# Antibody contacts with a Paenibacillus DUF2642 protein

The target is a DUF2642 domain-containing protein from Paenibacillus.

Target sequence: MIEELRIAAMYHQRVILTLQDGDLITGVVEMSTDPTRVKIRCIDGLVWVPYEDIVNVNRLITLH

Starting antibody Fv, with VH and VL each numbered sequentially: VH: QVQLVQSGAEVKKPGASVKVSCKGSGYSSTYNLIHWVRQAPGQRLEWIGEINTKYGEALYNQKFKGRVTLTVDISASTAYMELSSLRSEDTAVYYCARFVYDGGGVEYIWGQGTLVTVSS VL: DVVMTQSPLSLPVTPGEPASISCRSSQSLVFSDGYRGLNWYLQKPGQSPQLLIYGVSKRASGVPDRFSGSGSGTDFTLKISRVEAEDVGVYYCMQRLQEPYTFGQGTKVEIK

A model of the two together, with the target as the first chain:
Amino acid sequence: MIEELRIAAMYHQRVILTLQDGDLITGVVEMSTDPTRVKIRCIDGLVWVPYEDIVNVNRLITLH
Amino acid sequence: QVQLVQSGAEVKKPGASVKVSCKGSGYSSTYNLIHWVRQAPGQRLEWIGEINTKYGEALYNQKFKGRVTLTVDISASTAYMELSSLRSEDTAVYYCARFVYDGGGVEYIWGQGTLVTVSS
Amino acid sequence: DVVMTQSPLSLPVTPGEPASISCRSSQSLVFSDGYRGLNWYLQKPGQSPQLLIYGVSKRASGVPDRFSGSGSGTDFTLKISRVEAEDVGVYYCMQRLQEPYTFGQGTKVEIK
């Protein structure tokens, strides 16, 4: 999971995150040095999501 | 229907602080971002920052960092913006706002605005 | 900071005629996945701003289809195909790619 998010951050990939409480967060993963949270650019703002809250990651890969 | 209701107008002296409240009728434990924007007379809109109601974390326009604090009281469904060390150029209408995703699309809901006047 | 530049700053209009407002950014507003972080707002006299367009071209809930947005990575346009009297106010573009999020100067639309 953390490795997948690290790859997504490297390539600015769009993801769908499923959180422990069932919430979904969709956005582009951005580069960050924070060791405990992923940085997500959503349509409505920037969100820092603790890795411990994430139960699933679905990467929406754009092939070039 | 979600509404954002802000506290009333304030008159302050230079060097004082002001705390503006923004009460939402639809706040919950679900994820929400509350944005703060101001508009000085004759000036463009200016983004102050945003706060995540789920995690309580704020992001600030660097111009205001050190003078502005964003907080949220989830149990009261109320967000707050506190601006310290007020100057005359801080005279503006201050707005809170959030996106709302309804079944028919996207809406960006604004509070009614709070006039803050800083004068000697 | 990303600088947003609108033109014109004042736009007198005749009801029933088309209108067009330009917005230029100091850098590309395109995310790596192709999403473009450009919104348009209308502030009617005495009111709070309201969202018209998000993501360059998507109309917000309840916005009439006479409003349309288009643009490239740095050049964006809001069009009103037939201006109505209720369309008067100040129009702002806003970038949401990069903090701090920034607005254009505003374009005041008024009936001539």
């Amino acid at each position: 999971m953390i490795e997948e998010l690290r790859i997504a951050a490297m390539y600015h990939q769009r993801v769908i995150l499923t959180l422990q409480d069932g919430d979904l967060i969709t956005g582009v993963v951005e580069m960050s040095t924070d060791p405990t949270r992923v940085k997500i650019r959503c349509i409505d703002g920037l969100v820092w999501v603790p890795y411990e809250d994430i139960v699933n990651v679905n990467r929406l890969i754009t092939l070039h | 229907q979600v509404q954002l209701v802000q506290s009333g107008a304030e008159v302050k002296k230079p060097g004082a602080s002001v705390k503006v409240s923004c009460k939402g009728s639809g706040y919950s434990s679900t994820y929400n971002l509350i944005h703060w924007v101001r508009q000085a007379p004759g000036q463009r809109l200016e983004w102050i920052g945003e706060i995540n109601t789920k995690y309580g974390e704020a992001l600030y326009n660097q111009k205001f960092k050190g003078r502005v604090t964003l907080t949220v009281d989830i149990s009261a469904s109320t967000a707050y913006m506190e601006l310290s060390s007020l100057r005359s150029e801080d005279t503006a209408v201050y707005y809170c706002a959030r996106f709302v995703y309804d079944g028919g699309g996207v809406e960006y809901i604004w509070g009614q605005g709070t006039l803050v006047t800083v004068s000697s | 900071d990303v600088v947003m530049t609108q033109s014109p700053l004042s736009l007198p209009v005749t009801p029933g005629e088309p209108a067009s407002i330009s917005c230029r950014s100091s850098q590309s507003l395109v995310f790596s996945d192709g999403y473009r972080g450009l919104n348009w707002y209308l502030q009617k006299p005495g009111q709070s701003p309201q969202l018209l367009i998000y993501g360059v071209s998507k109309r917000a809930s309840g916005v009439p289809d006479r409003f349309s947005g288009s643009g490239s990575g740095t050049d964006f346009t809001l069009k009103i195909s037939r201006v109505e009297a209720e369309d008067v106010g100040v129009y702002y573009c806003m970038q949401r790619l990069q903090e701090p999020y920034t607005f254009g100067q505003g374009t005041k639309v008024e009936i001539k």

All structures and effects on binding described here are computed predictions, and none has been measured in a laboratory.

## The light-chain loops

The starting design has no reliable placement on the target, so its contacts are unknown. What happens with VL Tyr35→Phe in CDR-L1 and VL Arg96→Tyr in CDR-L3?

Result: Predicted binding is essentially unchanged. The placement stays uncertain, and the starting design remains the current lead.

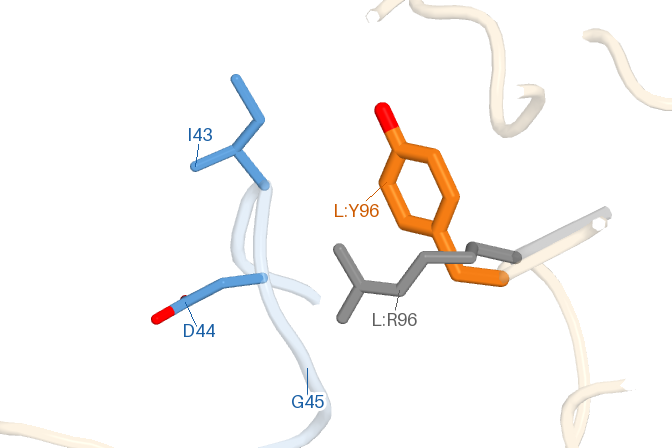
VL Arg96→Tyr near target Ile43, Asp44 and Gly45, with the old side chain gray, the new one orange and target residues blue. Only one of the repeated predictions is pictured each time, with dashes for its possible hydrogen bonds; some don't hold up in repeat predictions, and the text doesn't count them.

What if both mutations fall in CDR-L1, as VL Tyr35→Pro and VL Gly37→Tyr?

Result: The pair is predicted to stabilize the complex, and this variant becomes the current lead. The antibody now has a defined position, with VL Tyr37 against target Arg41 and VL Pro35 making no lasting contact. Aromatic rings pack well on arginine, which may explain the gain, although proline could also help shape the loop.

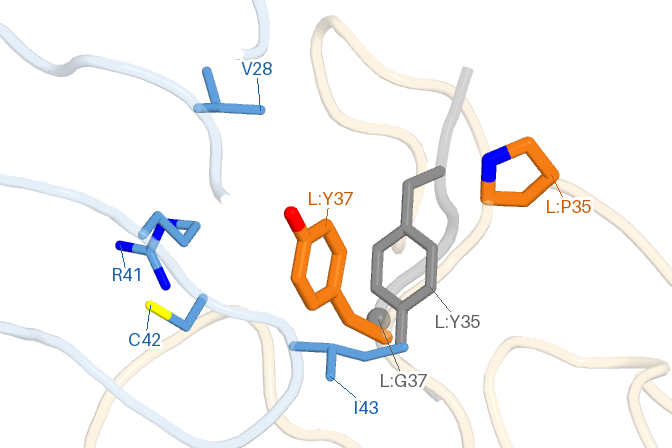
VL Gly37→Tyr and Tyr35→Pro with target Val28, Arg41, Cys42 and Ile43.

VL Asp33 forms a salt bridge with target Arg14 and rests against target Val28. How does VL Asp33→Lys fare?

Result: The predicted effect is negative, and the antibody can no longer be placed reliably. Lysine probably turns attraction to the arginine into repulsion.

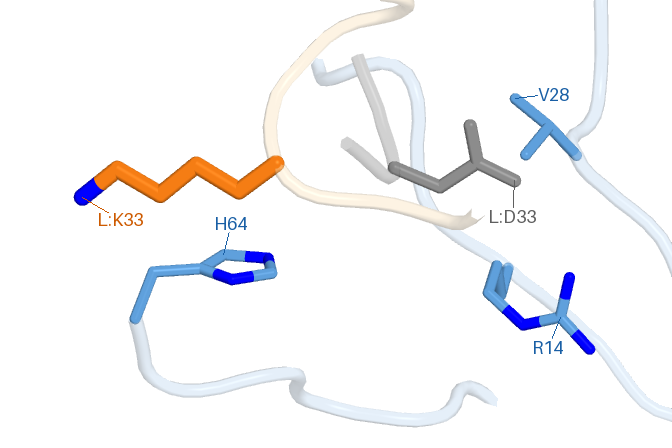
VL Asp33→Lys overlaid on the earlier pose, with target Arg14 and Val28.

## CDR-H2, CDR-H1 and CDR-L1

In CDR-H2, VH Tyr55 lies against target Val49 and Pro50 and hydrogen-bonds to target Asp53, while VH Glu57 pairs with target Arg37. What follows from VH Tyr55→Arg with VH Glu57→Trp?

Result: This variant is predicted to weaken binding greatly, and no dependable pose emerges. Giving up both the tyrosine's packing and a salt bridge is a likely cause, but their shares cannot be separated here.

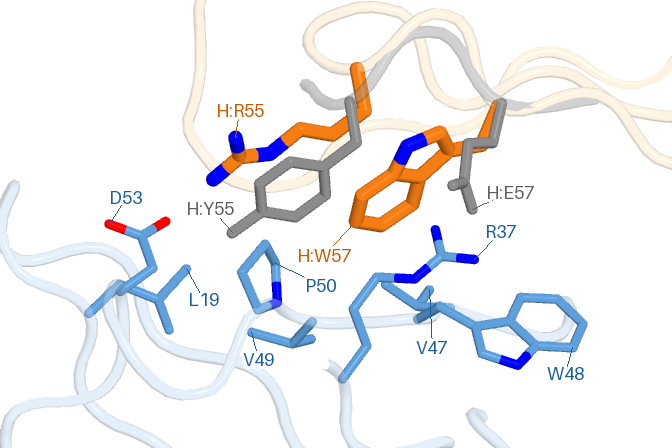
VH Tyr55→Arg and Glu57→Trp overlaid on the earlier pose, with target Arg37, Trp48, Val49, Pro50 and Asp53.

VH Tyr31 in CDR-H1 touches target Ile25. What does the smaller side chain of VH Tyr31→Thr do?

Result: It is predicted to strengthen binding and is carried into the current lead. Threonine touches the same isoleucine, so the contacts alone do not explain the gain.

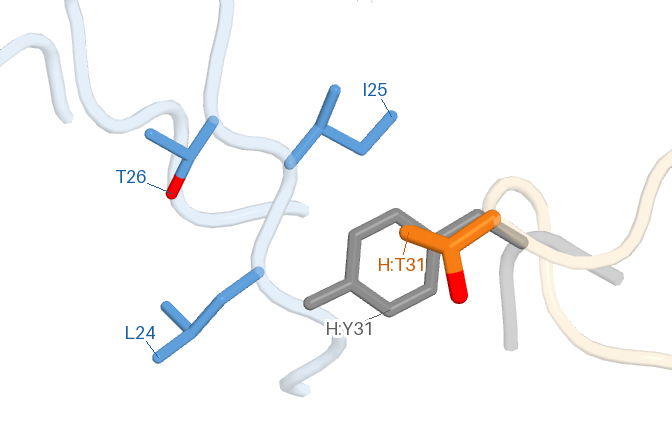
VH Tyr31→Thr beside target Leu24, Ile25 and Thr26.

VH Lys54 forms salt bridges with target Asp21 and Asp23. VL Ser32 sits against target His12 and hydrogen-bonds to its backbone. How does the complex respond to VH Lys54→Ile plus VL Ser32→Gln?

Result: The predicted effect is strongly negative, leaving the binding geometry unresolved. Isoleucine cannot pair with the aspartates, and glutamine may be too long for serine's backbone bond. Either could contribute.

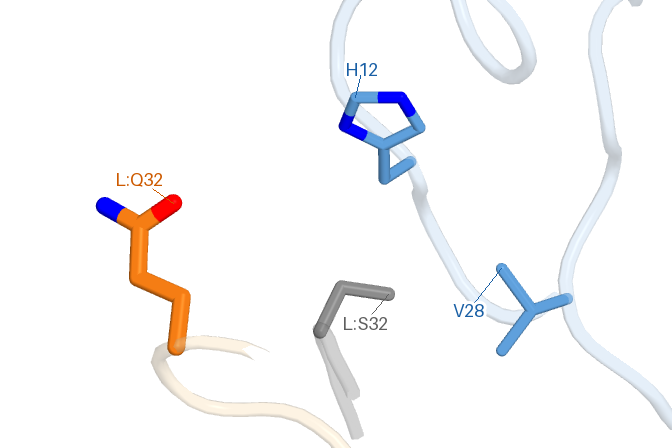
VL Ser32→Gln overlaid on the earlier pose, with target His12 and Val28.

VL Asp33 still meets target Arg14 and Val28. What does VL Asp33→Lys do now that VH Thr31 is present?

Result: Here it is predicted to destabilize the complex severely, again without a reliable pose. Both backgrounds suggest that a positive charge is unwelcome opposite target Arg14.

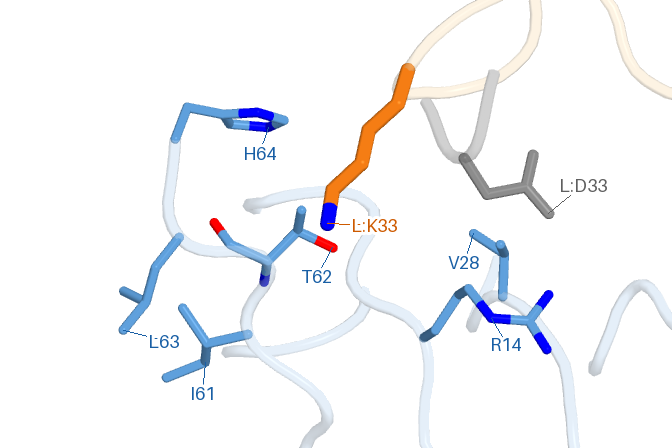
VL Asp33→Lys overlaid on the earlier pose, with target Arg14, Val28 and Ile61 through His64.

## CDR-H3 and the target loop at Ile43 and Asp44

VH Tyr101 only grazes target Ile43. What is the effect of VH Tyr101→Lys?

Result: The predicted effect is neutral, and the current lead stays. Lysine finds no consistent partner, and the tyrosine probably has little to lose.

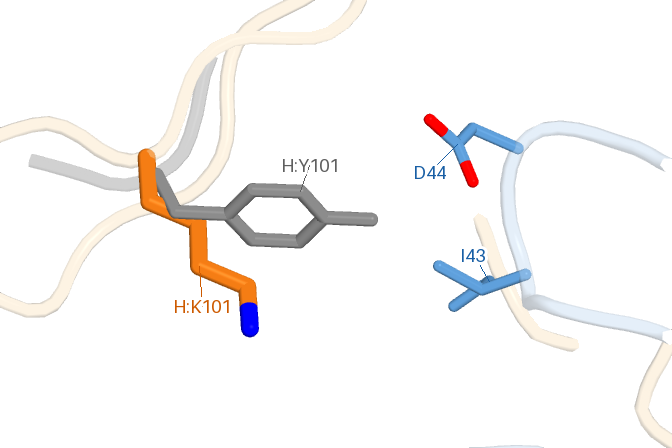
VH Tyr101→Lys near target Ile43 and Asp44.

VH Phe99 presses against target Ile43 and Asp44. What comes of enlarging the ring with VH Phe99→Trp?

Result: Predicted binding holds level, and the mutation is not adopted. Tryptophan keeps target Asp44 but loses target Ile43, while VH Tyr55 gains contact with target Val49. These shifts may offset one another.

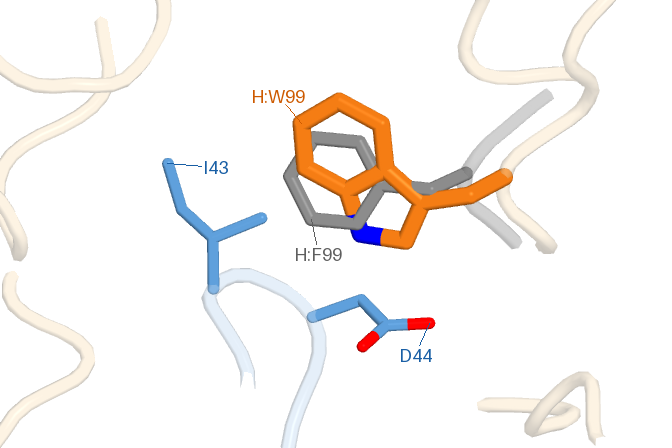
VH Phe99→Trp beside target Ile43 and Asp44.

And what if a small polar group faces those two residues, through VH Phe99→Asn?

Result: This mutation is predicted to weaken binding. Asparagine touches and hydrogen-bonds to target Asp44, and VH Tyr55 gains packing with target Val47 and Val49. Both replacements lose target Ile43, yet only tryptophan is tolerated, so aromatic bulk seems to matter more than that contact or an extra hydrogen bond.

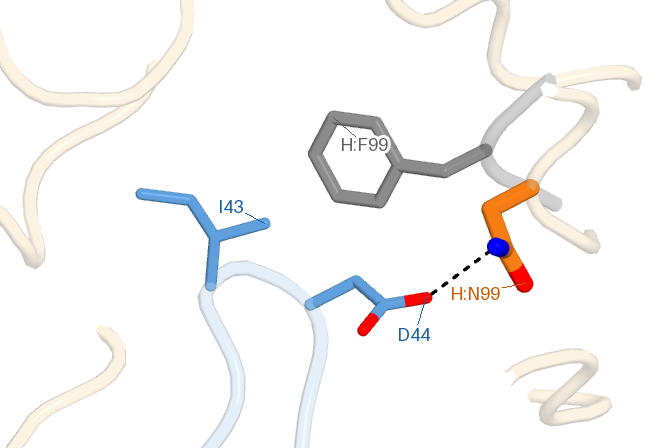
VH Phe99→Asn beside target Ile43 and Asp44.

## The target's strands and adjoining loops

VH Leu33 covers target Asp44, Gly45 and Val47. VH Glu57 pairs with target Arg37 and touches target Trp48. Where do VH Leu33→His and VH Glu57→Trp leave the complex?

Result: Predicted stability is about the same, so neither is kept. Histidine hydrogen-bonds to target Asp44 and the backbone of target Leu46. Tryptophan retains the contact with target Trp48 but gives up the salt bridge. The new bonds, with added packing by VH Glu50, Lys54 and Tyr55, may compensate. Tolerance of VH Trp57 here casts suspicion on VH Tyr55→Arg in the earlier pair.

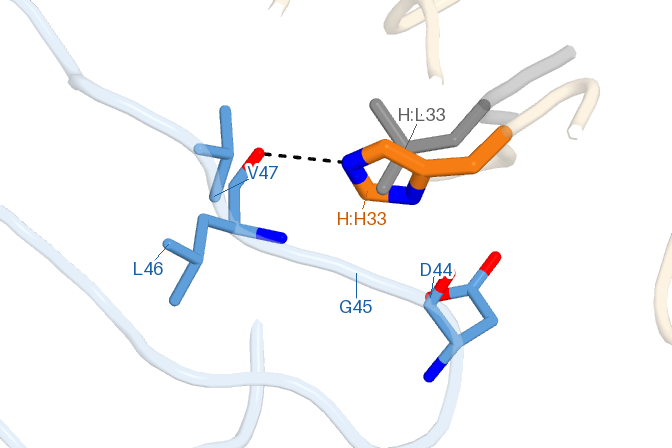
VH Leu33→His with target Asp44, Gly45, Leu46 and Val47.

VH Lys54 bridges target Asp21 and Asp23. What does VH Lys54→Val do on its own?

Result: The predicted effect is negative. Valine makes no persistent contact, which suggests that this acidic patch needs lysine's reach and positive charge.

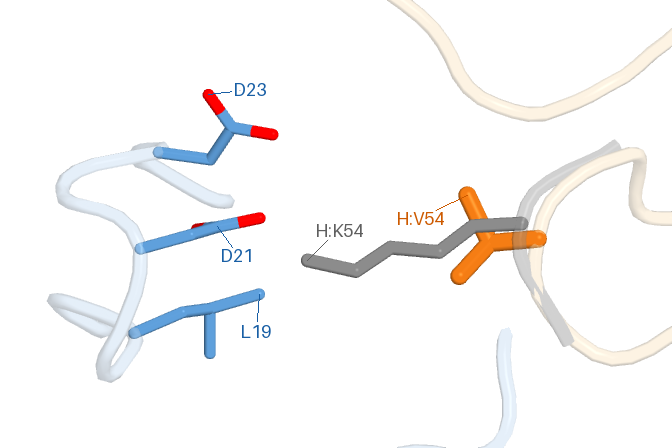
VH Lys54→Val near target Leu19, Asp21 and Asp23.

VH Glu50 hydrogen-bonds to the backbone of target Leu46, beside the patch covered by VH Leu33. How about VH Leu33→Ser together with VH Glu50→Trp?

Result: The pair is predicted to destabilize the complex sharply. Serine bonds to the backbone of target Asp44, and tryptophan lies against target Leu46 and Trp48 without glutamate's hydrogen bond. Although VH Lys54 and Tyr55 gain packing, VL Arg96 loses target Asp44 and VL Leu97 loses its packing against target Arg41. The redistributed bulk may shift the target away from CDR-L3.

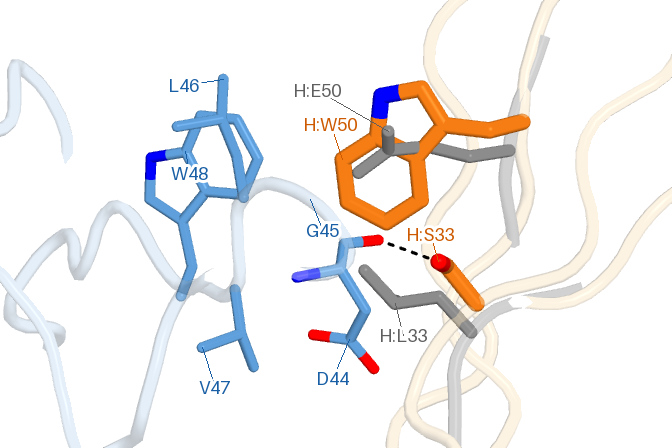
VH Leu33→Ser and Glu50→Trp along target Asp44 through Trp48.

VH Asn52 brushes target Val47. VL Arg96 bonds through its backbone to target Arg41, and also touches target Asp44 and bonds to that residue's backbone. What do VH Asn52→Asp and VL Arg96→Asn bring?

Result: They are predicted to strengthen binding greatly, and both enter the current lead. VL Asn96 keeps the bond to target Arg41 and now bonds to the backbone of target Ile43, while VH Asp52 only skims target Val47 and Trp48. VH Tyr55 gains packing with target Val49, as does VL Tyr101 with target Gly45. A shorter, neutral residue may let CDR-L3 sit closer, but neither mutation is tested alone.

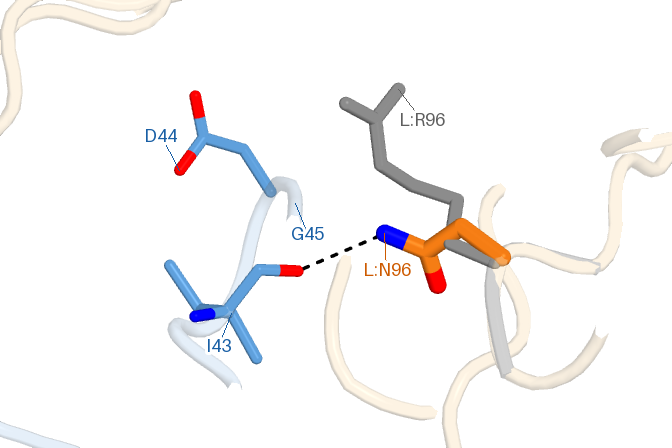
VL Arg96→Asn with target Ile43, Asp44 and Gly45.

VH Asp52 lies just within reach of target Val47 and Trp48. What changes with VH Asp52→Phe?

Result: Predicted binding hardly moves, and aspartate stays. Phenylalanine packs against target Ile25 and Val47, VH Thr30 bonds to target Asp23, and VL Glu99 reaches target Leu46. These extra contacts bring no evident benefit, and the negative charge at this position appears dispensable.

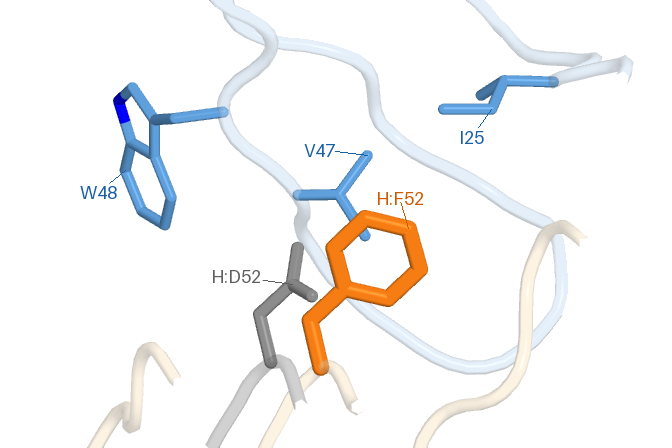
VH Asp52→Phe among target Ile25, Val47 and Trp48.

VL Tyr37 rests on target Arg41. What happens with VL Tyr37→Gly while VL Pro35 stays in place?

Result: The reversal is predicted to weaken binding. Glycine makes no stable contact, VL Phe31 loses target Glu30 and Arg41, and VL Asp33 loses target Val28. New contacts from VL Tyr54 to target Ile43 and VL Tyr101 to target Arg41 apparently fall short. The ring thus seems useful in itself, perhaps by seating CDR-L1.

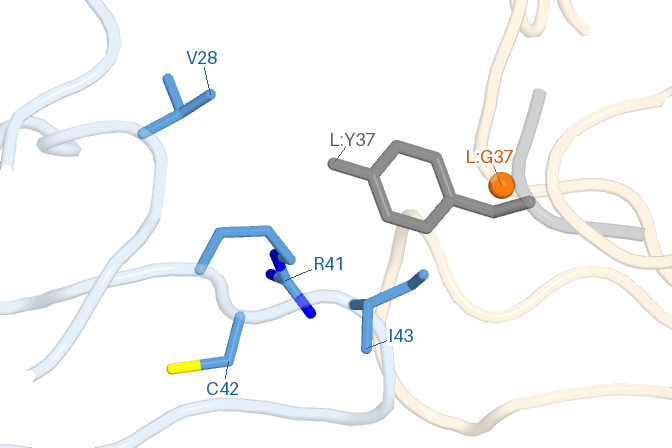
VL Tyr37→Gly with target Val28, Arg41, Cys42 and Ile43.

VH Leu33 contacts target Asp44, Gly45 and Val47, and VH Tyr55 contacts target Val49, Pro50 and Asp53. How do VH Leu33→Tyr and VH Tyr55→Val compare with the current lead?

Result: The predicted effect is strongly negative, with no trustworthy placement. Tyrosine may crowd the target loop, while valine lacks the reach and hydroxyl of the residue it replaces. Either or both could be responsible.

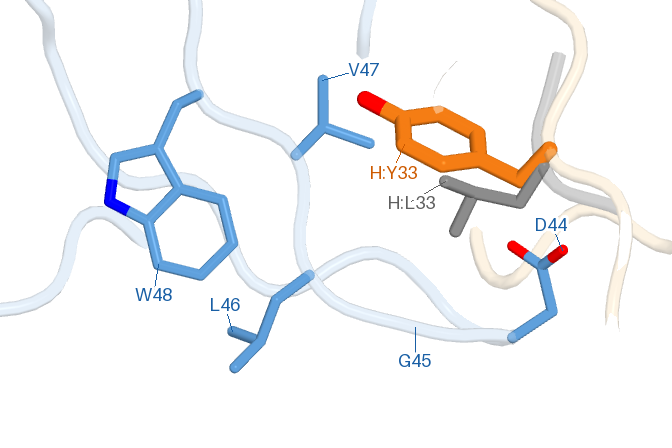
VH Leu33→Tyr overlaid on the earlier pose, with target Asp44 through Trp48.

## The whole interface

The best design overall carries VH Tyr31→Thr and Asn52→Asp with VL Tyr35→Pro, Gly37→Tyr and Arg96→Asn. It is predicted to form a far more stable complex than the starting design, with moderate confidence in the modelled interface.

Final sequence: VH: QVQLVQSGAEVKKPGASVKVSCKGSGYSSTTNLIHWVRQAPGQRLEWIGEIDTKYGEALYNQKFKGRVTLTVDISASTAYMELSSLRSEDTAVYYCARFVYDGGGVEYIWGQGTLVTVSS VL: DVVMTQSPLSLPVTPGEPASISCRSSQSLVFSDGPRYLNWYLQKPGQSPQLLIYGVSKRASGVPDRFSGSGSGTDFTLKISRVEAEDVGVYYCMQNLQEPYTFGQGTKVEIK

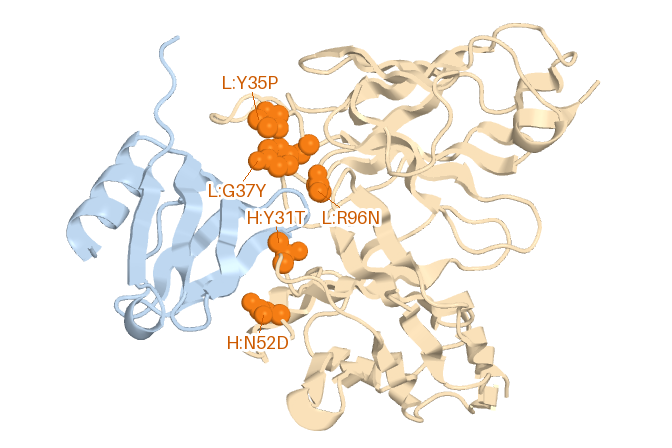
The final complex, with the target pale blue, the binder pale orange and side chains that differ from the start as orange spheres.

The predictions favor a binder that grips the target from Arg41 to Val47, largely through backbone hydrogen bonds. Target Arg41 is met by aromatic VL Phe31 and Tyr37, acidic VL Glu99, and the backbones of VL Asn96 and Leu97. The adjoining stretch suits an aromatic ring at VH 99, a medium-sized side chain at VH 33 and probably a compact, neutral one at VL 96. VH Thr31 and His35 add hydrogen bonds to target Asp44, and VH Glu50 bonds to target Leu46.

Around this center, the predictions favor complementary charges: VL Asp33 opposite target Arg14, and VH Lys54 opposite target Asp21 and Asp23. VH Tyr55 appears to suit the patch at target Val49, Pro50 and Asp53, while VH 101, VH 52 and possibly VH 57 allow more freedom. The predictions disfavor reversing or removing those complementary charges, stripping the rings from VL 37 or VH 99, and probably also replacing VH Tyr55 or adding large rings at VH 33 or VH 50.